The target is the bacterial Pleckstrin homology domain-containing protein from Parabacteroides.

Target sequence: MGNQCFFNRITLEVYFVLQAPMSLKLGDDKLTICKLAGIKEIPFSAIEKIEPYKDYHSDIRLMGNGGFLGYTGLFRNKELGKYTAFVGNYSQAFYIRTKSGKIYVTSSEQREEIIRQIQLKL

Starting minibinder sequence: MKFEDIKFDPDDGTAEVPVYEFDSEDDLFDFGEELVDYLEENYPGVLFDMDYEAVKSEKDPSKLLLFLRITKKQ

Computed backbone of the complex, before any changes:
């Protein structure tokens, strides 16, 4: 089955873009965020830092879908700054800072194991 | 910059940003970061609520069309 994600055809030649993460897949050289409307791939080689994310209670949504499941879009935290979110459950969230300075926040029930595995390869 | 084309409705404070094509959701969110920087620079102290829909292009299924709505918060 590989790292495939589902993308459903949506009526009237318009696709609903569902930004909530459906699953995370940990590959040999990349982390894949599988969303209903596609995938996001983050190569380990692009990662500078990965840590649990806990200070999300005061985050501000800057741009996102109205009314969809989970938390997707562009957010801001006072200390972390602007970040792109693909979060199902913030209590299980972690952030990734890339070498280019881009910040992603996602979540997983296997957060600690994912962080550990990725950190071993950094 | 194309952000100067944004016109807010004087009655409800809403603007529709012109439709753009993007290669990926990453590019869509990069555009969003630039837009936020523009709004903060040009409308200091004004809060915005921004909603978007991204749909797959019929002409080129590898691209996304962005429909973005911005509302000034009074």
């Amino acid at each position: 089955m590989g790292n495939q994600c589902f993308f459903n055809r949506i009526t009237l030649e318009v696709y609903f873009v569902l930004q909530a993460p459906m699953s995370l897949k940990l590959g040999d050289d990349k982390l894949t965020i599988c969303k209903l409307a596609g995938i996001k791939e983050i190569p380990f080689s692009a990662i500078e830092k990965i840590e649990p994310y806990k200070d999300y209670h005061s985050d501000i949504r800057l741009m996102g879908n109205g009314g969809f499941l989970g938390y997707t879009g562009l957010f801001r935290n006072k200390e972390l700054g602007k970040y792109t979110a693909f979060v199902g459950n913030y209590s299980q969230a972690f952030y990734i800072r890339t070498k280019s300075g881009k910040i992603y926040v996602t979540s997983s029930e296997q957060r600690e194991e994912i962080i550990r595995q990725i950190q071993l390869k950094l | 910059m194309k952000f100067e084309d944004i016109k807010f409705d004087p009655d409800d404070g809403t603007a529709e940003v012109p439709v753009y094509e993007f290669d990926s959701e990453d590019d869509l969110f990069d555009f969003g970061e630039e837009l936020v920087d523009y709004l903060e620079e040009n409308y200091p102290g004004v809060l915005f609520d921004m909603d978007y829909e991204a749909v797959k292009s019929e002409k080129d299924p590898s691209k996304l069309l962005l429909f973005l709505r911005i509302t000034k918060k009074q």

Every structure and outcome here is a computed prediction, not a laboratory measurement.

Problem: With valine in place of Asp51, is the binder predicted to lose affinity?

Solution: Yes, predicted affinity falls, and the starting design remains the baseline. The swap removes a charge from strand 4, but neither design docks convincingly, so contacts cannot explain the loss.

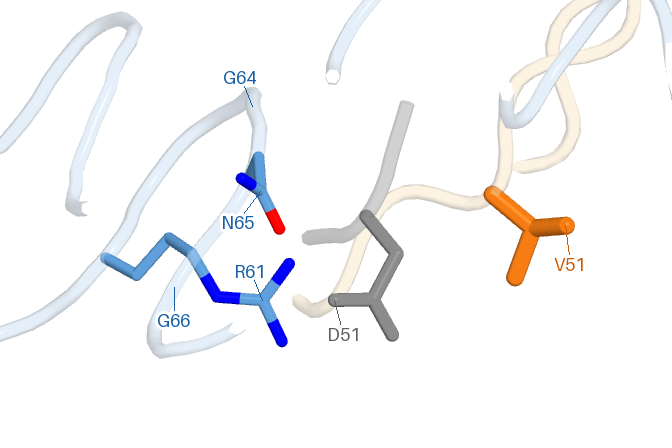
Valine in place of Asp51 near target Arg61, Gly64, Asn65 and Gly66, with the old side chain gray, the new one orange and target residues blue. Dashes in these pictures mark polar contacts in a single prediction; the text counts only contacts that most of the models share.

Problem: With proline in place of Met50, asparagine in place of Glu58 and arginine in place of Leu68, should the binder attach better?

Solution: No, it is predicted to attach less well. Its placement remains uncertain, though proline, which lacks a backbone NH, may suit strand 4 poorly.

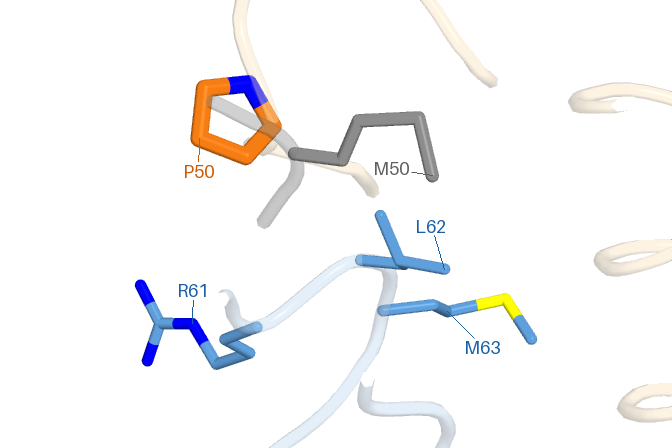
Proline in place of Met50, beside target Arg61, Leu62 and Met63.

Problem: Does modelled binding survive aspartate in place of Glu25 and valine in place of Asp51 intact?

Solution: No, it is predicted to weaken. The mutant shortens an acid on helix 1 and removes one from strand 4, with no reliable complex to interpret.

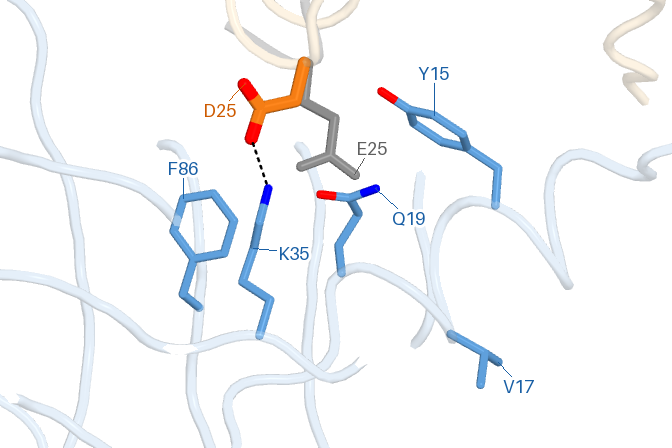
Aspartate in place of Glu25, near target Tyr15, Lys35 and Phe86.

Problem: Do valine in place of Asp51 and arginine in place of Lys73 cost predicted affinity?

Solution: Yes, computed affinity drops. Loop position 73 keeps its positive charge, but the binder still finds no definite seat, leaving the cause unclear.

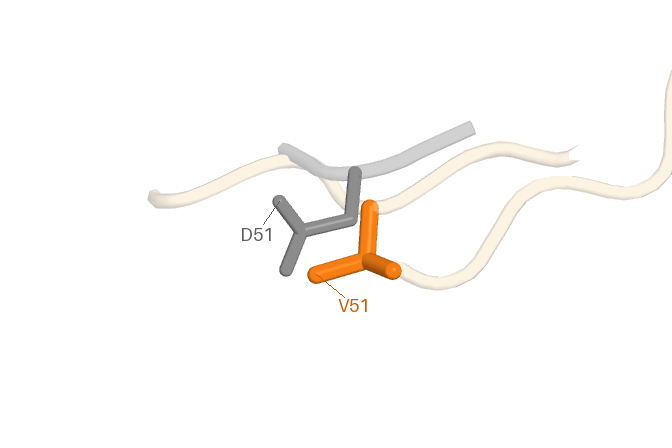
Valine in place of Asp51, with the old binder overlaid on the new pose and no target residue nearby.

Problem: Is attachment expected to improve with asparagine in place of both Asp37 and Glu40, and serine in place of Ala54?

Solution: No, modelled attachment worsens. Helix 1 loses two negative charges and strand 4 gains a hydroxyl, but the docking is too uncertain to say which matters.

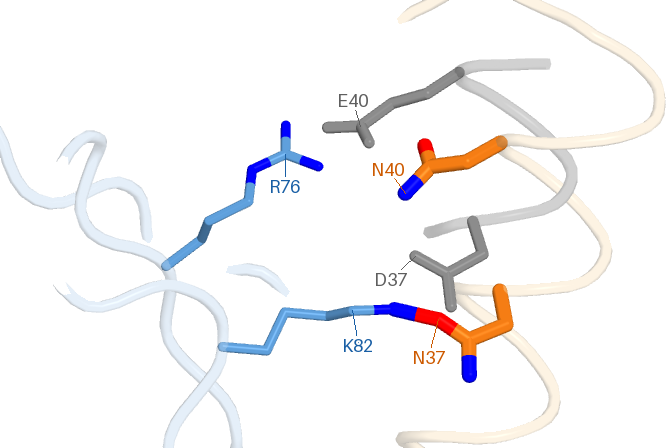
Asparagine in place of Asp37 and Glu40, near target Arg76 and Lys82.

Problem: Does predicted binding hold up with only aspartate in place of Glu25?

Solution: No, computed binding weakens. The charge is unchanged, so side-chain reach or aspartate's lower helix preference may matter, though no dependable contacts confirm either.

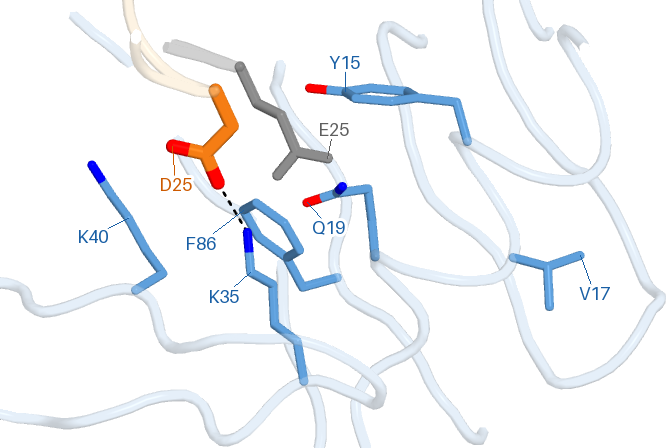
Aspartate in place of Glu25, near target Lys35, Lys40 and Phe86.

Problem: Does the mutant with valine in place of Phe48 lose predicted affinity?

Solution: No, it shows a large predicted gain and becomes the baseline. The binder now docks in a defined way, yet Val48 makes no lasting contact with the target. The effect is probably indirect: a smaller, beta-branched residue may help strand 4 adopt a shape that pairs with the target.

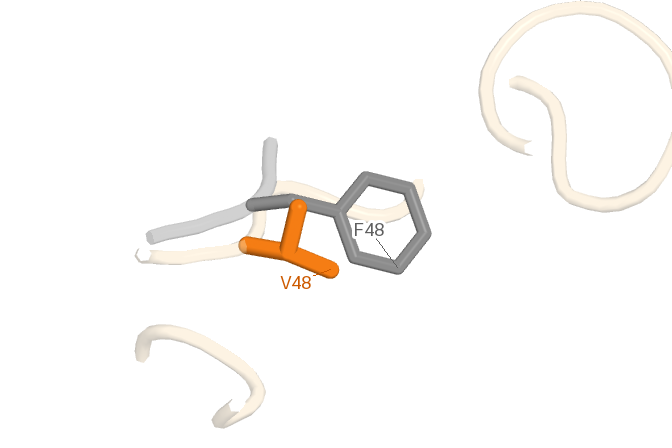
Valine in place of Phe48, with no target residue close enough to draw.

Problem: With alanine in place of Asp12, valine in place of Asp51 and arginine in place of Lys73, should the binder attach better?

Solution: Yes, it is predicted to attach better, and all three swaps join the baseline. Arg73 hydrogen-bonds to the backbone of target Arg61, whereas lysine had no stable partner. Position 51 trades a salt bridge with that arginine for light contact with target Arg61, Gly64 and Gly66, while loop position 12 stays off the interface. The new hydrogen bond may outweigh the lost bridge, but no swap is isolated. The same swaps at 51 and 73 hurt the starting design, so context seems to matter.

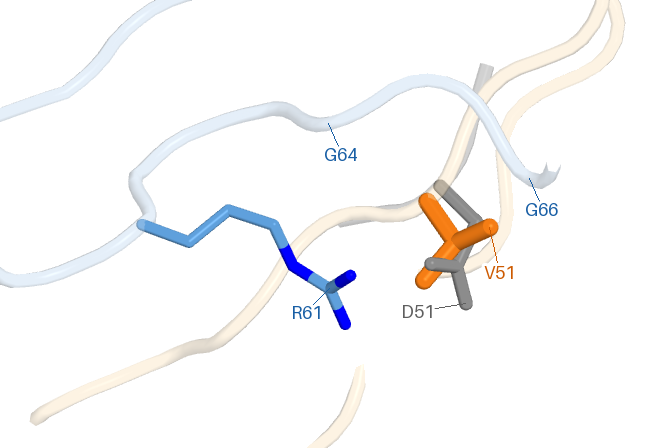
Valine in place of Asp51, beside target Arg61, Gly64 and Gly66.

Problem: Does modelled binding withstand glutamate in place of Leu47, aspartate in place of Lys59 and lysine in place of Arg73?

Solution: No, it is predicted to weaken sharply. Loop positions 47 and 59 engage the target in neither design. Lys73 loses the hydrogen bond to target Arg61, and binder Met50 loses its backbone bond to target Leu62. Positive charge alone appears insufficient at 73.

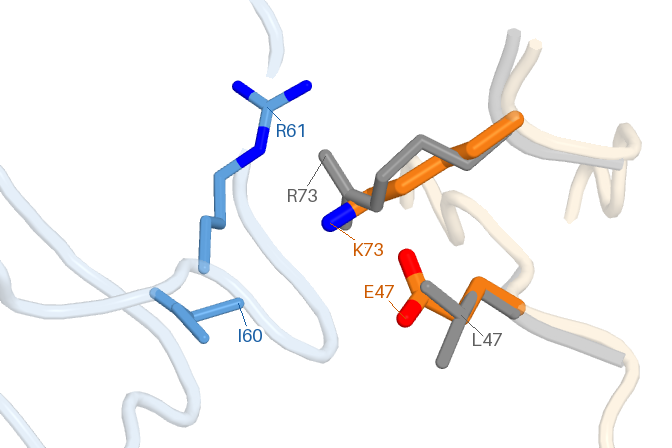
Lysine in place of Arg73 and glutamate in place of Leu47, with target Ile60 and Arg61 and the old binder overlaid on the new pose.

Problem: Is predicted affinity lost with leucine in place of Phe29 and glutamate in place of Leu47?

Solution: No, predicted affinity rises, and both swaps enter the baseline. On helix 1, Leu29 keeps phenylalanine's packing against target Gly73, Leu74 and Phe86 but gives up Met63 and Thr84. Glu47 now forms a salt bridge with target Arg76. Binder Glu25 also gains contact with target Ala37, and binder Glu40 pairs with target Lys82. The smaller leucine may let the helix settle, although either swap could drive the gain.

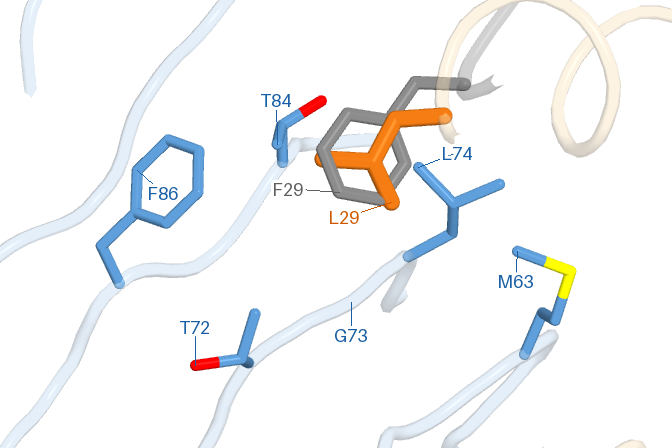
Leucine in place of Phe29, among target Met63, Gly73, Leu74, Thr84 and Phe86.

Problem: Are glutamate in place of Asp26 and serine in place of Asp49 expected to tighten attachment?

Solution: No, predicted attachment is much poorer. Glu26 keeps the salt bridge to target Lys40 and adds packing. Ser49, on strand 4, loses the bridge to target Arg61, making it the likelier cause. Binder Glu33 also slips off target Leu74.

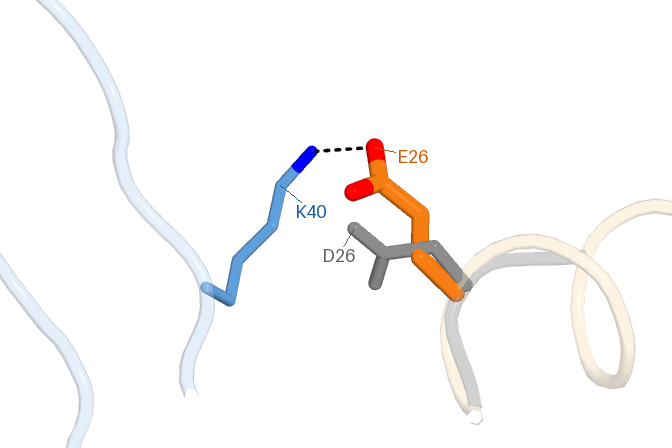
Glutamate in place of Asp26, beside target Lys40.

Problem: Does computed binding stay intact with leucine in place of Glu40 and aspartate in place of Glu47?

Solution: No, it is predicted to weaken. Glu40 paired with target Arg76 and Lys82, and Glu47 with target Arg76; neither replacement holds a contact. Leucine lacks the charge, and aspartate probably lacks the reach.

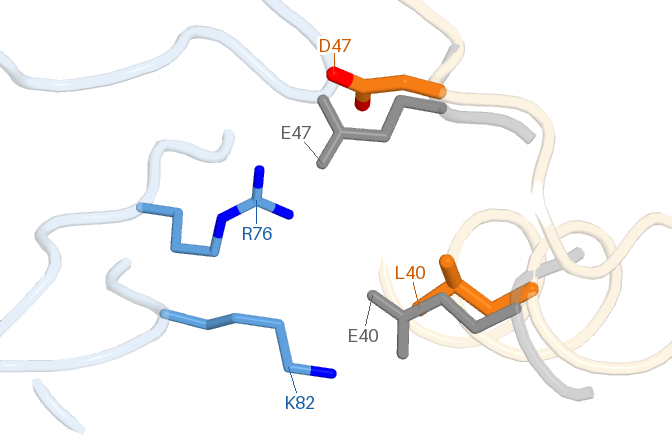
Leucine in place of Glu40 and aspartate in place of Glu47, near target Arg76 and Lys82.

Problem: Does predicted affinity fall with alanine in place of Val36 and threonine in place of Arg73?

Solution: Yes, modelled affinity falls steeply. Position 36 on helix 1 no longer rests against target Leu62, and position 73 releases target Arg61, plausibly because both replacements are too short. Binder Glu33 and Glu47 also lose target Leu74 and Arg76, respectively, though binder Asp26 gains packing against target Lys40.

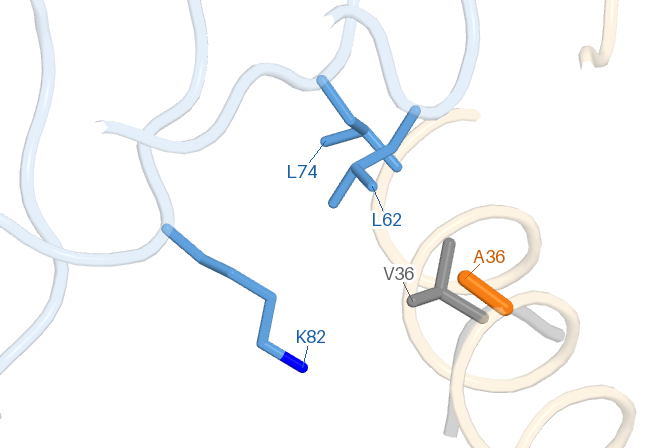
Alanine in place of Val36, near target Leu62, Leu74 and Lys82.

Problem: With methionine in place of Leu68 and tyrosine in place of Arg73, should the binder attach better?

Solution: No, it is predicted to attach far less well. On strand 5, methionine meets target Met63 as leucine did. Tyrosine loses the hydrogen bond to target Arg61, which again points toward position 73.

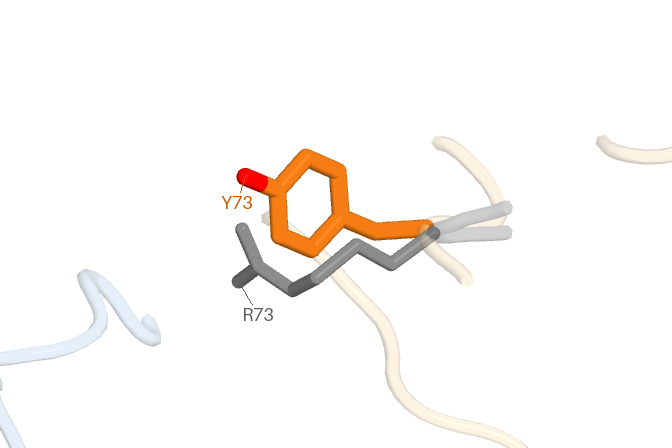
Tyrosine in place of Arg73, with the old binder overlaid on the new pose and no target residue nearby.

Problem: Does modelled binding survive alanine in place of Val51 and tryptophan in place of Tyr52 intact?

Solution: No, predicted binding weakens greatly. Trp52 keeps tyrosine's packing against target Met63, Gly64 and Asn65 and adds Gly73, but loses the backbone hydrogen bond to target Gly66. Position 51 stops brushing that glycine, and binder Glu25 leaves target Ala37. The bulkier ring may disturb the strand pairing.

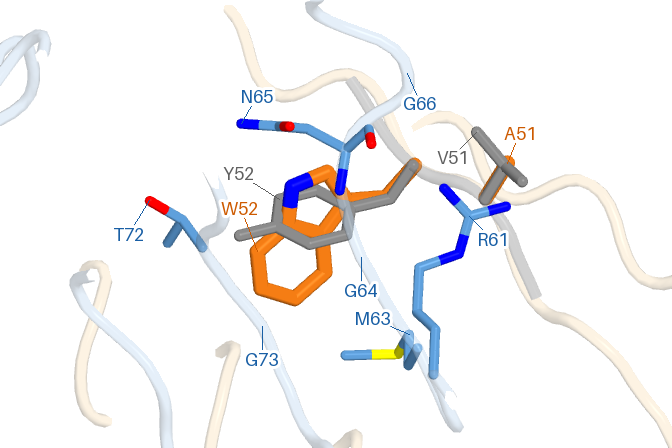
Tryptophan in place of Tyr52 and alanine in place of Val51, near target Met63, Gly64, Asn65, Gly66 and Gly73.

Problem: Do histidine in place of Leu29 and phenylalanine in place of Val51 reduce predicted affinity?

Solution: Yes, the predicted loss is large, and the binder no longer docks reliably. Polar histidine may suit leucine's greasy patch at target Leu74 and Phe86 poorly, and phenylalanine may crowd a spot that valine only grazed.

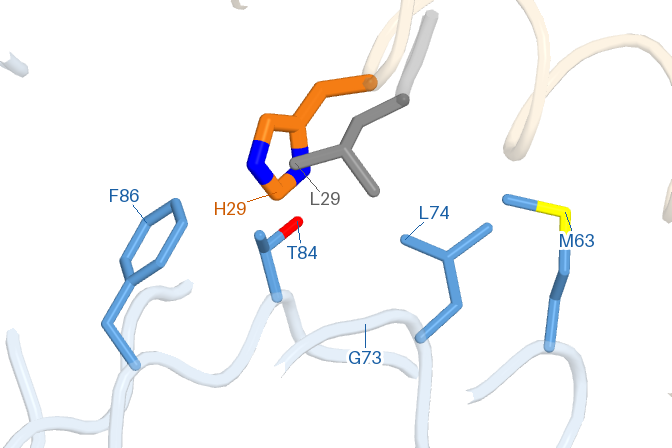
Histidine in place of Leu29, overlaid on the baseline pose near target Gly73, Leu74 and Phe86.

Problem: Is attachment expected to improve with isoleucine in place of Leu29, glutamate in place of Leu64 and methionine in place of Arg73?

Solution: No, modelled attachment is far weaker, and the binder shifts. Ile29 keeps leucine's partners and adds target Thr84, but position 64 on strand 5 loses its light touch on target Ala37, and Met73 loses the bond to target Arg61. Binder Glu25, Glu33 and Glu47 part from target Ala37, Lys102 and Arg76, respectively. No single swap can be blamed.

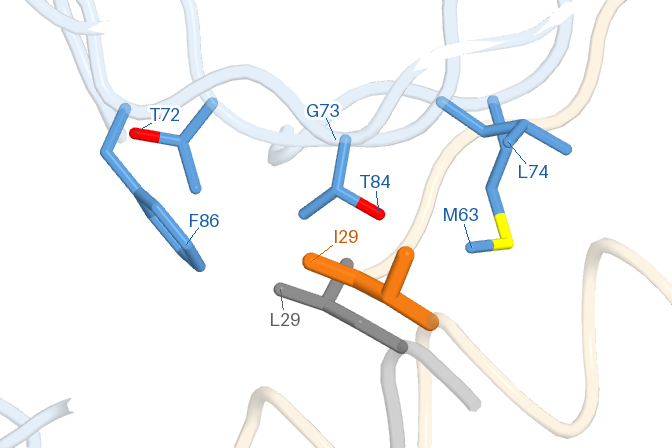
Isoleucine in place of Leu29 near target Gly73, Leu74, Thr84 and Phe86, with the old binder overlaid on the new pose.

Problem: Does computed binding withstand lysine in place of Glu33?

Solution: No, it is predicted to weaken severely, and the docking becomes uncertain. Glu33, on helix 1, lay against target Leu74 and formed a salt bridge with target Lys102. Reversing its charge probably turns attraction into repulsion.

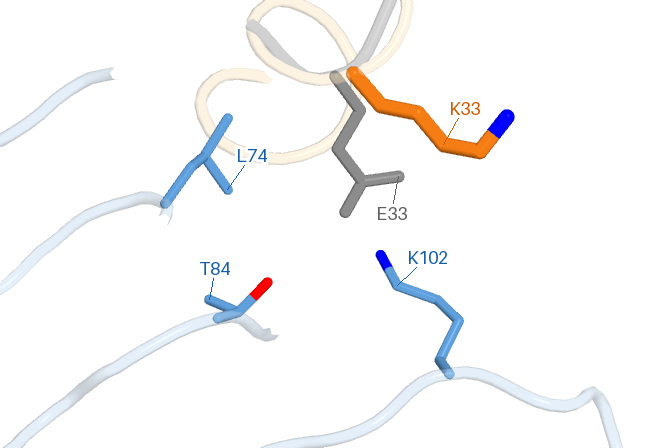
Lysine in place of Glu33, overlaid on the baseline pose near target Leu74, Thr84 and Lys102.

Problem: Does the mutant with lysine in place of Val48 and tyrosine in place of Met50 lose predicted affinity?

Solution: Yes, computed affinity drops sharply. Lys48 loses valine's glancing contact with target Arg61. Tyr50 retains target Met63 and Gly64 but loses the backbone bond to target Leu62. Binder Glu25, Leu29 and Glu33 also lose some packing. New contacts, including a bridge from binder Glu33 to target Lys82, apparently fail to compensate.

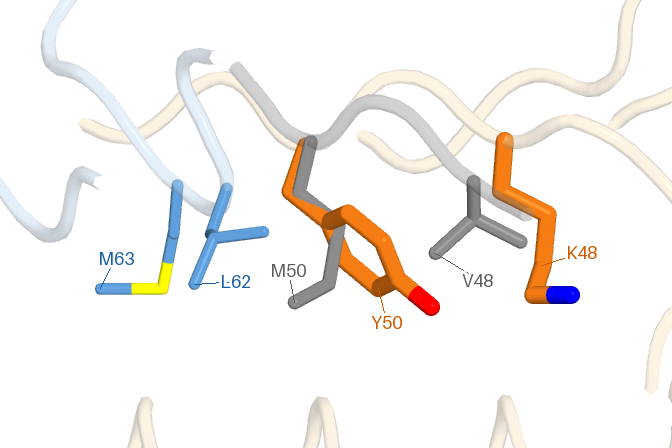
Tyrosine in place of Met50 and lysine in place of Val48, near target Leu62 and Met63.

The best design overall carries Ala12, Leu29, Glu47, Val48, Val51 and Arg73. Its interface is confidently modelled, and it is predicted to bind far better than the start.

Final sequence: MKFEDIKFDPDAGTAEVPVYEFDSEDDLLDFGEELVDYLEENYPGVEVDMVYEAVKSEKDPSKLLLFLRITKRQ

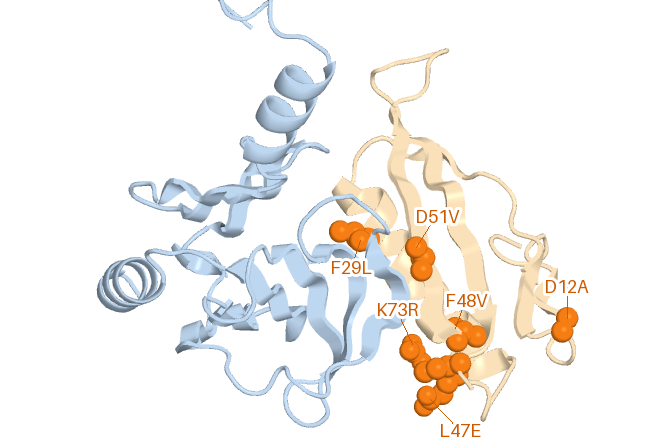
The final complex, with the target pale blue, the binder pale orange and side chains that differ from the start as orange spheres.

The predictions favor a binder that pairs a strand with the target's backbone. Binder Met50 and Tyr52 hydrogen-bond along target Leu62, Gly64 and Gly66, and join binder Leu68 in covering target Met63. Valine rather than phenylalanine at 48 appears to support this arrangement. On helix 1, moderately sized hydrophobic residues are favored: Leu29 against target Gly73, Leu74 and Phe86, and Val36 against target Leu62.

Around this core, the predictions favor acids facing the target's basic residues. Binder Glu25 meets target Lys35, and in the same binder-to-target order, Asp26 meets Lys40, Asp30 and Glu33 meet Lys102, Asp37 and Glu40 meet Lys82, Glu40 and Glu47 meet Arg76, and Asp49 meets Arg61. At binder position 73, arginine is the only residue tried that bonds to the backbone of target Arg61.

The clearest thing to avoid is lysine at binder position 33. Mostly on the evidence of combined swaps, the predictions also disfavor replacing Arg73, shortening or neutralizing the paired acids, shrinking Val36, making position 29 polar, and adding bulk at positions 50 to 52.